Mutating a nanobody against penicillinase repressor

The target is penicillinase repressor from Bacillota, a DNA-binding protein that controls beta-lactamase production. The site is a stretch of beta strands with their connecting loop, flanked by helices.

Target sequence, which may be one domain of the protein: MKPLNLTKRERQIMNIFWNSDKPLSANDIAVQQQDLSKNTIQAVVRKLKNHDLLKVADIGYSGTVLTRLYSPNVTQEDFLAAELSDQSLLNLITNFIETNKDIDTLNNLEKMITERQGELKK

Starting nanobody sequence: QVQLQESGGGLVQPGSSLRLSCAASGFDFGEAWMHWVRQAPGKGPEWVSSIFEDGSLINYATSVKGRFSISRDNPSKTLYLQMNSLRPEDSAVYYCAAWDSDDDTISLDDFPYRGQGTQVTVSS

Structure prediction before any mutation:
């Protein structure tokens, strides 16, 4: 994923999509975020879609109007990782491993590492 | 020179099936969301079904779900609507329509491309 600098308001809107379990319209954002104008929300949604951070995932229908419903095209984890240097990302992973007390999580990570090492040796 | 031409309508009895076709030309069919919209006499337009440009997303109005099936063939630039278990309430002029803009919403009356329609009449 290509890194993209989002403004504070663009991150606010993108976070709403990442936290939603359903596709949302621009109007759904406007109802939820009364501190943002419709024009701002529409412009941000268009920018996020044009940069492949959002996709059209469904259609809504009310009255005689069809509405595009959007979902994230990238996970929050992938987006945040693209903002970090490789060293910063490694530091976060190291700290997560060192502070994690759930042995099942650590075992699953060990399996993932072992499988990936096997792929690369081929 | 955009053209959409619906065909396959007719007069049928309740419980019958019909398959509508829409031949498209003059625009990038493979990049457009395609829709079926119907309009009964004296009523406003009613959305029936939509299909994404690659066929990956399909939606139906509640009134037709389970009875109608939308499909498209992008090489032949043709949209289809298989209508099964037809009811008198399905009687209407059926239009195909294309939505190829980046707008967030569109009114059923404002589709940039819409055919002349094909009449479906379900009567005993």
């Amino acid at each position: 994923m290509k890194p993209l600098n989002l403004t504070k308001r663009e991150r606010q809107i993108m976070n709403i999509f990442w936290n939603s379990d359903k596709p949302l319209s621009a109007n759904d954002i406007a109802v939820q975020q009364q501190d943002l104008s419709k024009n701002t929300i529409q412009a941000v949604v268009r920018k996020l879609k044009n940069h492949d951070l959002l996709k059209v995932a469904d259609i809504g229908y009310s009255g005689t109007v069809l509405t595009r419903l959007y979902s994230p095209n990238v996970t929050q984890e992938d987006f945040l990782a693209a903002e970090l240097s490789d060293q910063s990302l490694l530091n976060l992973i190291t700290n997560f491993i060192e502070t994690n007390k759930d042995i099942d999580t650590l075992n699953n990570l060990e399996k993932m590492i072992t499988e990936r090492q096997g792929e690369l040796k081929k | 020179q955009v053209q959409l031409q619906e065909s396959g309508g007719g007069l049928v009895q309740p419980g019958s099936s019909l398959r509508l076709s829409c031949a498209a030309s003059g625009f990038d069919f493979g990049e457009a969301w395609m829709h079926w919209v119907r309009q009964a006499p004296g009523k406003g337009p009613e959305w029936v079904s939509s299909i994404f440009e690659d066929g990956s997303l399909i939606n139906y109005a509640t009134s037709v779900k389970g009875r109608f099936s939308i499909s498209r063939d992008n090489p032949s630039k043709t949209l289809y609507l298989q209508m099964n278990s037809l009811r008198p309430e399905d009687s209407a002029v059926y239009y195909c329509a294309a939505w190829d803009s980046d707008d967030d919403t569109i009114s059923l009356d404002d589709f940039p491309y819409r055919g002349q329609g094909t009449q479906v009449t379900v009567s005993s």

Every structure and binding outcome here is a computer prediction, not a measurement. Numbering runs sequentially along each chain rather than by an antibody scheme. Target residues are always identified as such, and all others are the nanobody's.

At the start, CDR3 pairs its backbone with target Thr64, Leu66 and Arg68, while CDR1 and CDR2 cover target Val56 through Ile59. Each candidate is made from the incumbent, the best design so far.

1. Leu108 in CDR3 rests against target Tyr61, Thr64 and Leu66, and pairs its backbone with that threonine. What does L108N do? Result: The candidate comes out behind in the prediction and is dropped. It has no reliable modelled pose, so its contacts cannot be described. A polar amide is probably a poor substitute for leucine on this largely hydrophobic patch.

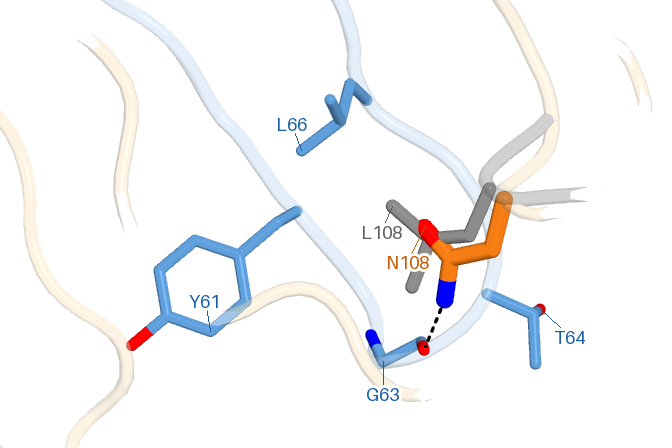
L108N beside target Tyr61, Thr64 and Leu66, with the old side chain gray, the new one orange and target residues blue. Only one of the repeated predictions is pictured each time, with dashes for its possible hydrogen bonds; a bond that most other predictions lack is treated as absent in the text.

2. Asp103 in CDR3 hydrogen-bonds to target Arg68 through its backbone. How does D103T fare? Result: The mutation is predicted to be helpful, and the candidate becomes the incumbent. Thr103 keeps the same bond, while Asn59 gains packing against target Ile59. The new side chain has no evident partner, so the local contacts do not explain the gain.

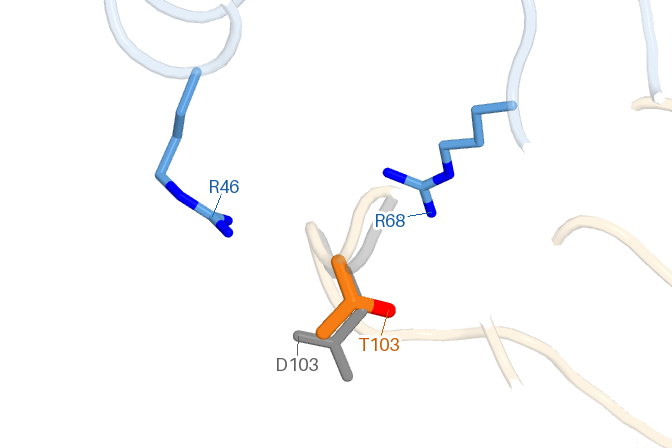
D103T with target Arg46 and Arg68.

3. Thr103 has that backbone bond to target Arg68, and Phe111, later in CDR3, leans on target Leu66. What follows from T103V with F111L? Result: The pair is predicted to be harmful, and the incumbent stays. Val103 preserves the bond, but Leu111 has no stable contact. Thr105 leaves target Val65, although Asp100, Thr105 and Asp109 gain hydrogen bonds. Poorer cover for target Leu66 is a plausible cause, but neither mutation is tested alone.

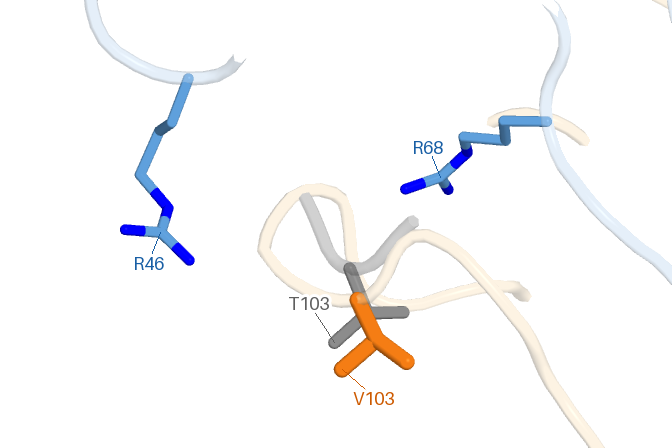
T103V near target Arg46 and Arg68.

4. Asn59 in CDR2 hydrogen-bonds to target Asp58 and touches target Ile59, while Phe111 meets target Leu66. How do N59G and F111L perform together? Result: This candidate falls behind in the prediction and is set aside. Neither new residue holds on to the target, and His35 also loses target Leu66. New CDR3 hydrogen bonds to target Thr67 and Arg68 apparently do not compensate. Sharing F111L with the previous candidate makes that mutation a suspect, though glycine may contribute.

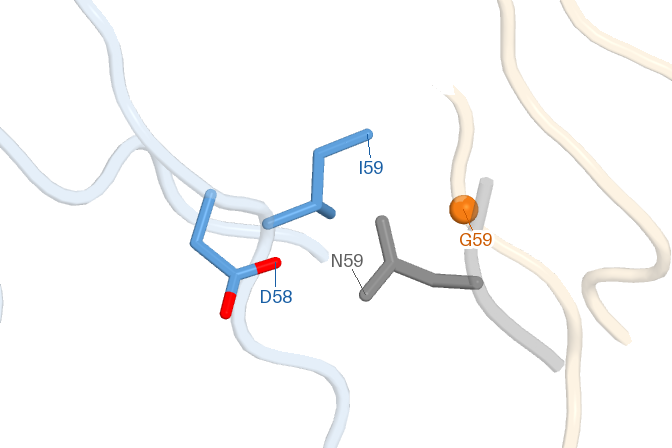
N59G with target Asp58 and Ile59.

5. Asn59 contacts target Asp58 and Ile59, whereas Ser107 in CDR3 only grazes target Thr64 and Val65. What is the effect of N59W plus S107N? Result: The prediction is about level, so the incumbent remains. Trp59 keeps the hydrogen bond to target Asp58 and lies against both it and target Ile59. Asn107 bonds to and rests on target Thr64. Meanwhile, Phe52 and Leu57 lose target Val56 and Ala57 respectively, so gains and losses may cancel.

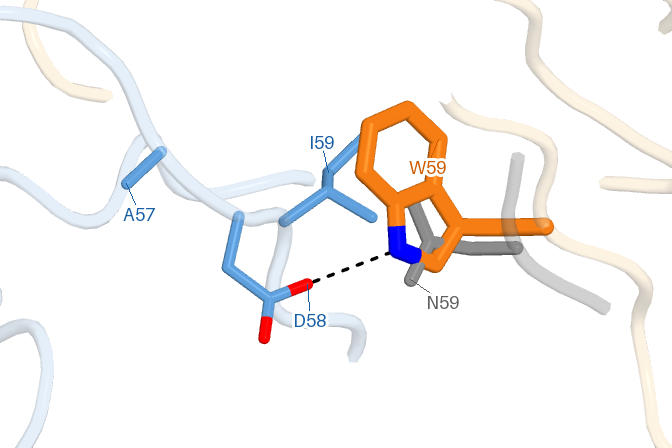
N59W beside target Ala57, Asp58 and Ile59.

6. Trp33 in CDR1 lies across target Val56, Ile59 and Arg68. What happens with W33Q? Result: The mutation is predicted to be harmless, but offers no clear gain and is not kept. Gln33 hydrogen-bonds to target Arg68, while Asn59 and Phe111 lose their packing. The new polar bond may offset the lost surface contact, suggesting that this position does not require a ring.

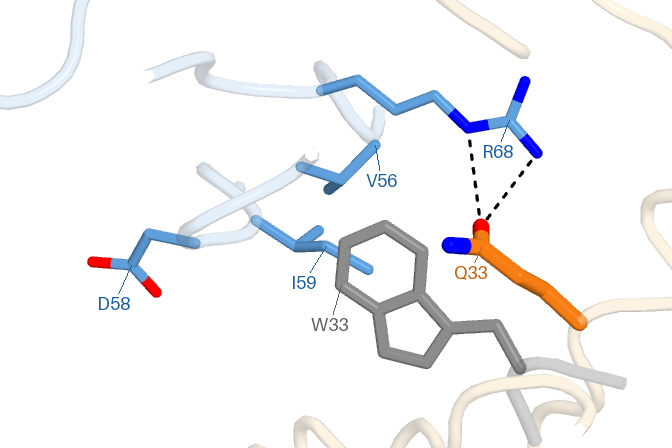
W33Q among target Val56, Asp58, Ile59 and Arg68.

7. Ile106 in CDR3 meets target Leu66 through both packing and backbone pairing. How does I106V compare? Result: The candidate roughly ties in the prediction, and isoleucine stays. Val106 makes the same contacts. Both residues are beta-branched and suit an extended strand, so isoleucine's extra carbon seems dispensable.

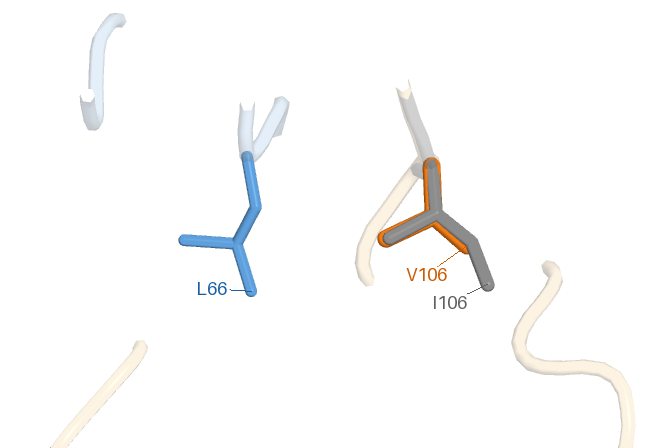
I106V with target Leu66.

8. Trp99 in CDR3 spans target Leu66, Thr67 and Arg68. What does W99H bring? Result: It is predicted to be harmful and is discarded. His99 makes no lasting contact, Phe111 loses target Leu66, and Thr105 loses target Val65, although some contacts form elsewhere. The smaller, more polar ring probably cannot cover the strand or support neighboring side chains as tryptophan does.

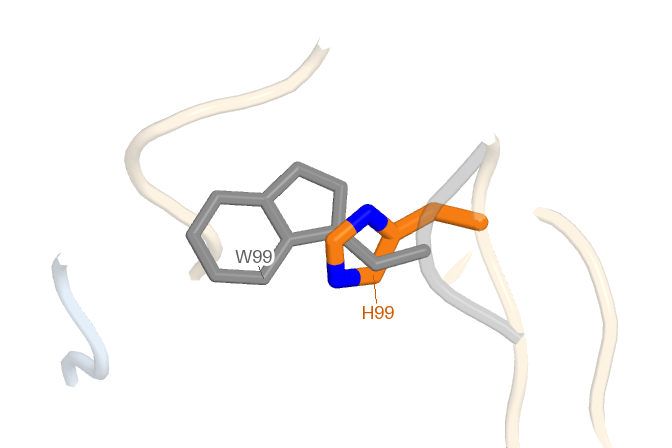
W99H, with the old binder laid onto the new pose and no target residue near enough to draw.

9. In the incumbent, Asp102 in CDR3 only brushes target Arg46 and Arg68. Where does D102S leave the design? Result: Predicted binding is essentially unchanged, and the mutation is not adopted. Ser102 just skims target Arg46. A backbone bond to target Arg68 passes from Ser101 to Asp100, and Thr105 loses target Val65. The aspartate's charge seems to contribute little in this setting.

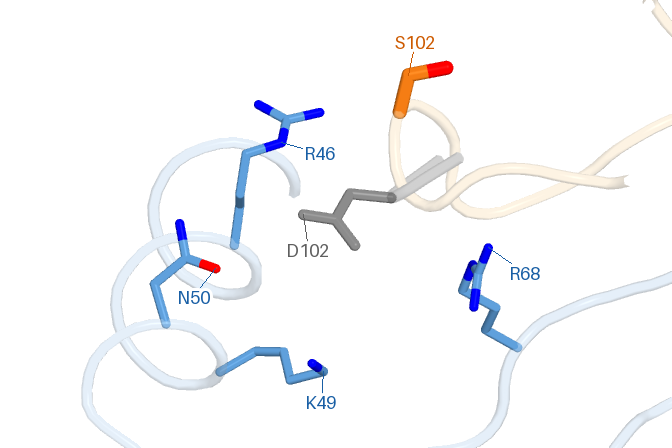
D102S near target Arg46, Lys49, Asn50 and Arg68.

10. Asp104 in CDR3 pairs its backbone with target Arg68 and hydrogen-bonds to target Tyr70. How does D104S turn out? Result: The candidate comes out behind in the prediction, leaving the incumbent in place. Ser104 keeps the backbone pairing but loses the bond to target Tyr70, and Phe111 slips off target Leu66. Serine likely gives up a useful interaction without supplying another.

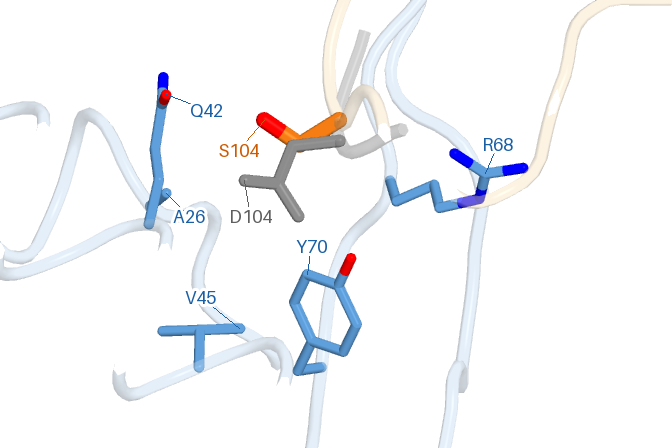
D104S with target Ala26, Gln42, Val45, Arg68 and Tyr70.

11. Asp104 therefore still bonds to target Arg68 and Tyr70. How does D104T turn out? Result: This candidate comes out ahead in the prediction and takes over as incumbent. Thr104 keeps the backbone pairing and nestles among target Ala26, Gln42, Val45, Arg46 and Tyr70, while Asp102 gains a hydrogen bond to target Asn50. Serine and threonine both lose the tyrosine hydrogen bond, so the difference probably lies in threonine's methyl group, which helps fill a pocket between the helices and the strand.

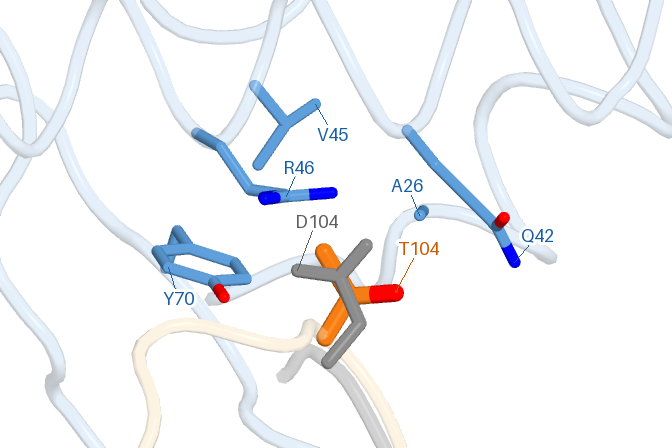
D104T with target Ala26, Gln42, Val45, Arg46 and Tyr70.

12. Leu108 now touches target Thr64 and Leu66 and retains its backbone pairing. What comes of L108Y? Result: The mutation is predicted to be harmful, so leucine stays. Tyr108 keeps those contacts and adds target Val65, and Ser107 bonds to the backbone of target Thr64, while Trp33 loses packing against target Asp58. These contacts do not readily explain the decline. Taken with L108N, it suggests a preference for a medium-sized aliphatic side chain.

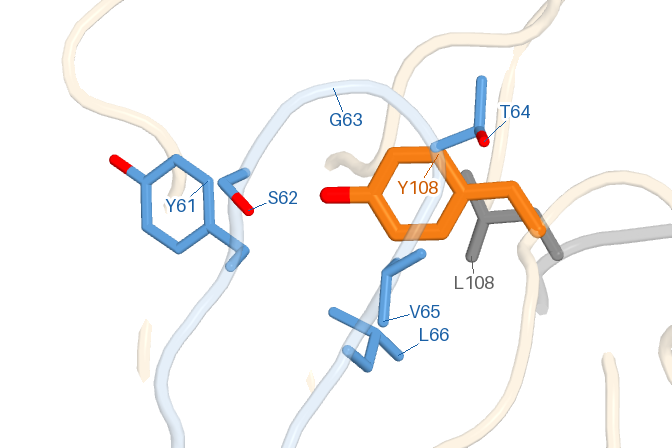
L108Y beside target Tyr61 through Leu66.

13. Phe52 in CDR2 sits against target Val56, and Asp109 in CDR3 has no consistent target partner. What do F52Y and D109Y do together? Result: The pair is predicted to be helpful, and both are carried forward. Tyr52 stays on target Val56, and Tyr109 reaches target Thr64. Trp33 loses target Asp58, and Thr104 loses target Val45. The added ring against the target loop could explain the gain, but the mutations' contributions cannot be separated.

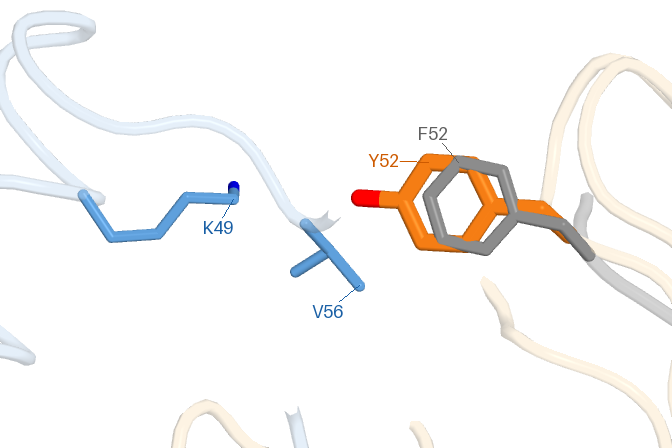
F52Y with target Lys49 and Val56.

14. Pro112, near the end of CDR3, makes no persistent contact with the target. What is the outcome of P112D? Result: The candidate moves ahead in the prediction and becomes the incumbent. Asp112 has no regular partner either, so contacts do not explain this. Replacing a rigid proline might let CDR3 settle differently, or the negative charge might suit the basic residues of the site from a distance.

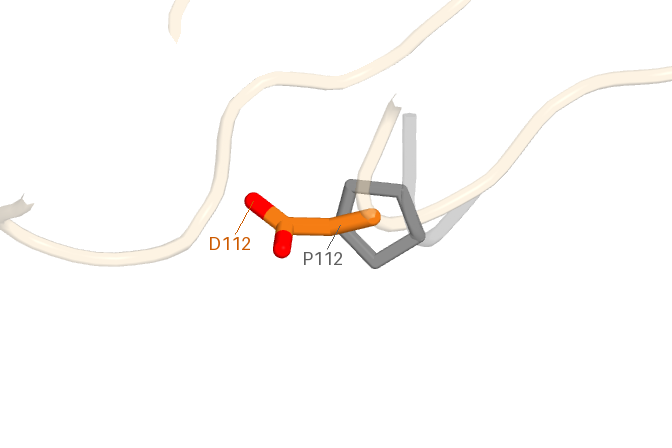
P112D, with no target residue near enough to draw.

15. Thr104 sits among target Ala26, Gln42, Arg46 and Tyr70, its backbone paired with target Arg68. How does T104Y fare? Result: The prediction puts it behind, and threonine is retained. Tyr104 keeps most contacts, trades target Arg46 for target Val45, and hydrogen-bonds to the backbone of target Gln42. Asp102 loses its bond to target Asn50. The ring may be too bulky to occupy the pocket without shifting nearby CDR3 residues.

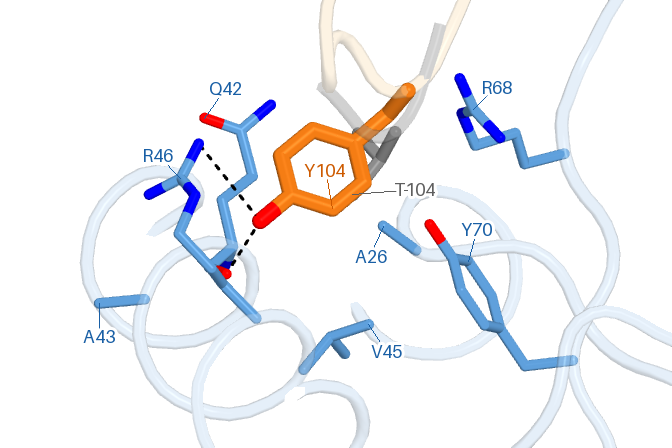
T104Y among target Ala26, Gln42, Val45, Arg46, Arg68 and Tyr70.

16. Leu57 in CDR2 lies against target Ala57 and Asp58, and Tyr109 against target Thr64. What happens with L57N and Y109D? Result: The candidate comes out far behind in the prediction and is rejected. Asn57 merely grazes target Val56, and Asp109 has no stable partner. Thr104 loses target Ala26 and Gln42, although it and Thr105 gain bonds to target Thr67. Removing packing in both loops may loosen the whole interface, but neither mutation can be blamed alone.

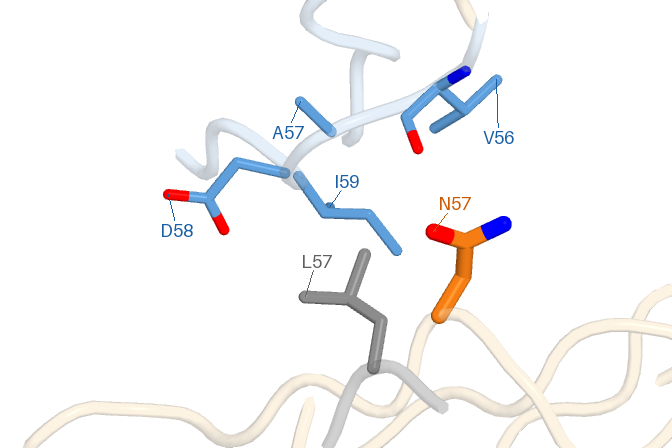
L57N beside target Val56, Ala57, Asp58 and Ile59.

The best design overall is candidate 14, which carries F52Y, D103T, D104T, D109Y and P112D. It comes out far ahead of the start in the prediction, with a confidently modelled interface.

Final sequence: QVQLQESGGGLVQPGSSLRLSCAASGFDFGEAWMHWVRQAPGKGPEWVSSIYEDGSLINYATSVKGRFSISRDNPSKTLYLQMNSLRPEDSAVYYCAAWDSDTTTISLYDFDYRGQGTQVTVSS

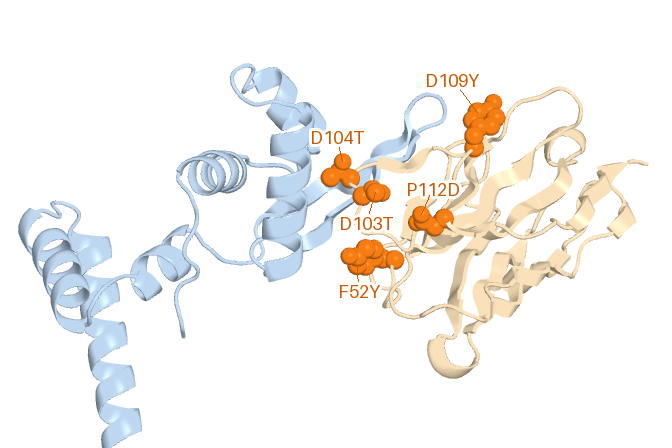
The whole final complex, with the target pale blue, the binder pale orange and side chains that differ from the start as orange spheres.

For this target, the predictions favor a CDR3 that runs along the target strand, with the backbones of residues 104, 106 and 108 paired to target Arg68, Leu66 and Thr64. They also favor enclosing target Leu66, here with the nanobody's His35, Trp47, Trp99, Ile106, Leu108 and Phe111. Among the residues tried, that means a large aromatic at 99, leucine at 108, isoleucine or valine at 106, and probably phenylalanine at 111. Toward the helices, small, branched threonine at 104 is preferred over aspartate, serine or tyrosine.

Leu57, Tyr52 and Tyr109 supply further packing, though the evidence for them comes from paired mutations. Thr103 and Asp112 are favored for reasons the contacts leave open, while position 33 tolerates glutamine and 102 tolerates serine. The predictions argue against smaller or more polar replacements at 99 and 108, tyrosine at 104 or 108, and removing the packing at 57 and 109 together. Extra hydrogen bonds elsewhere are no dependable substitute for well-fitted side chains.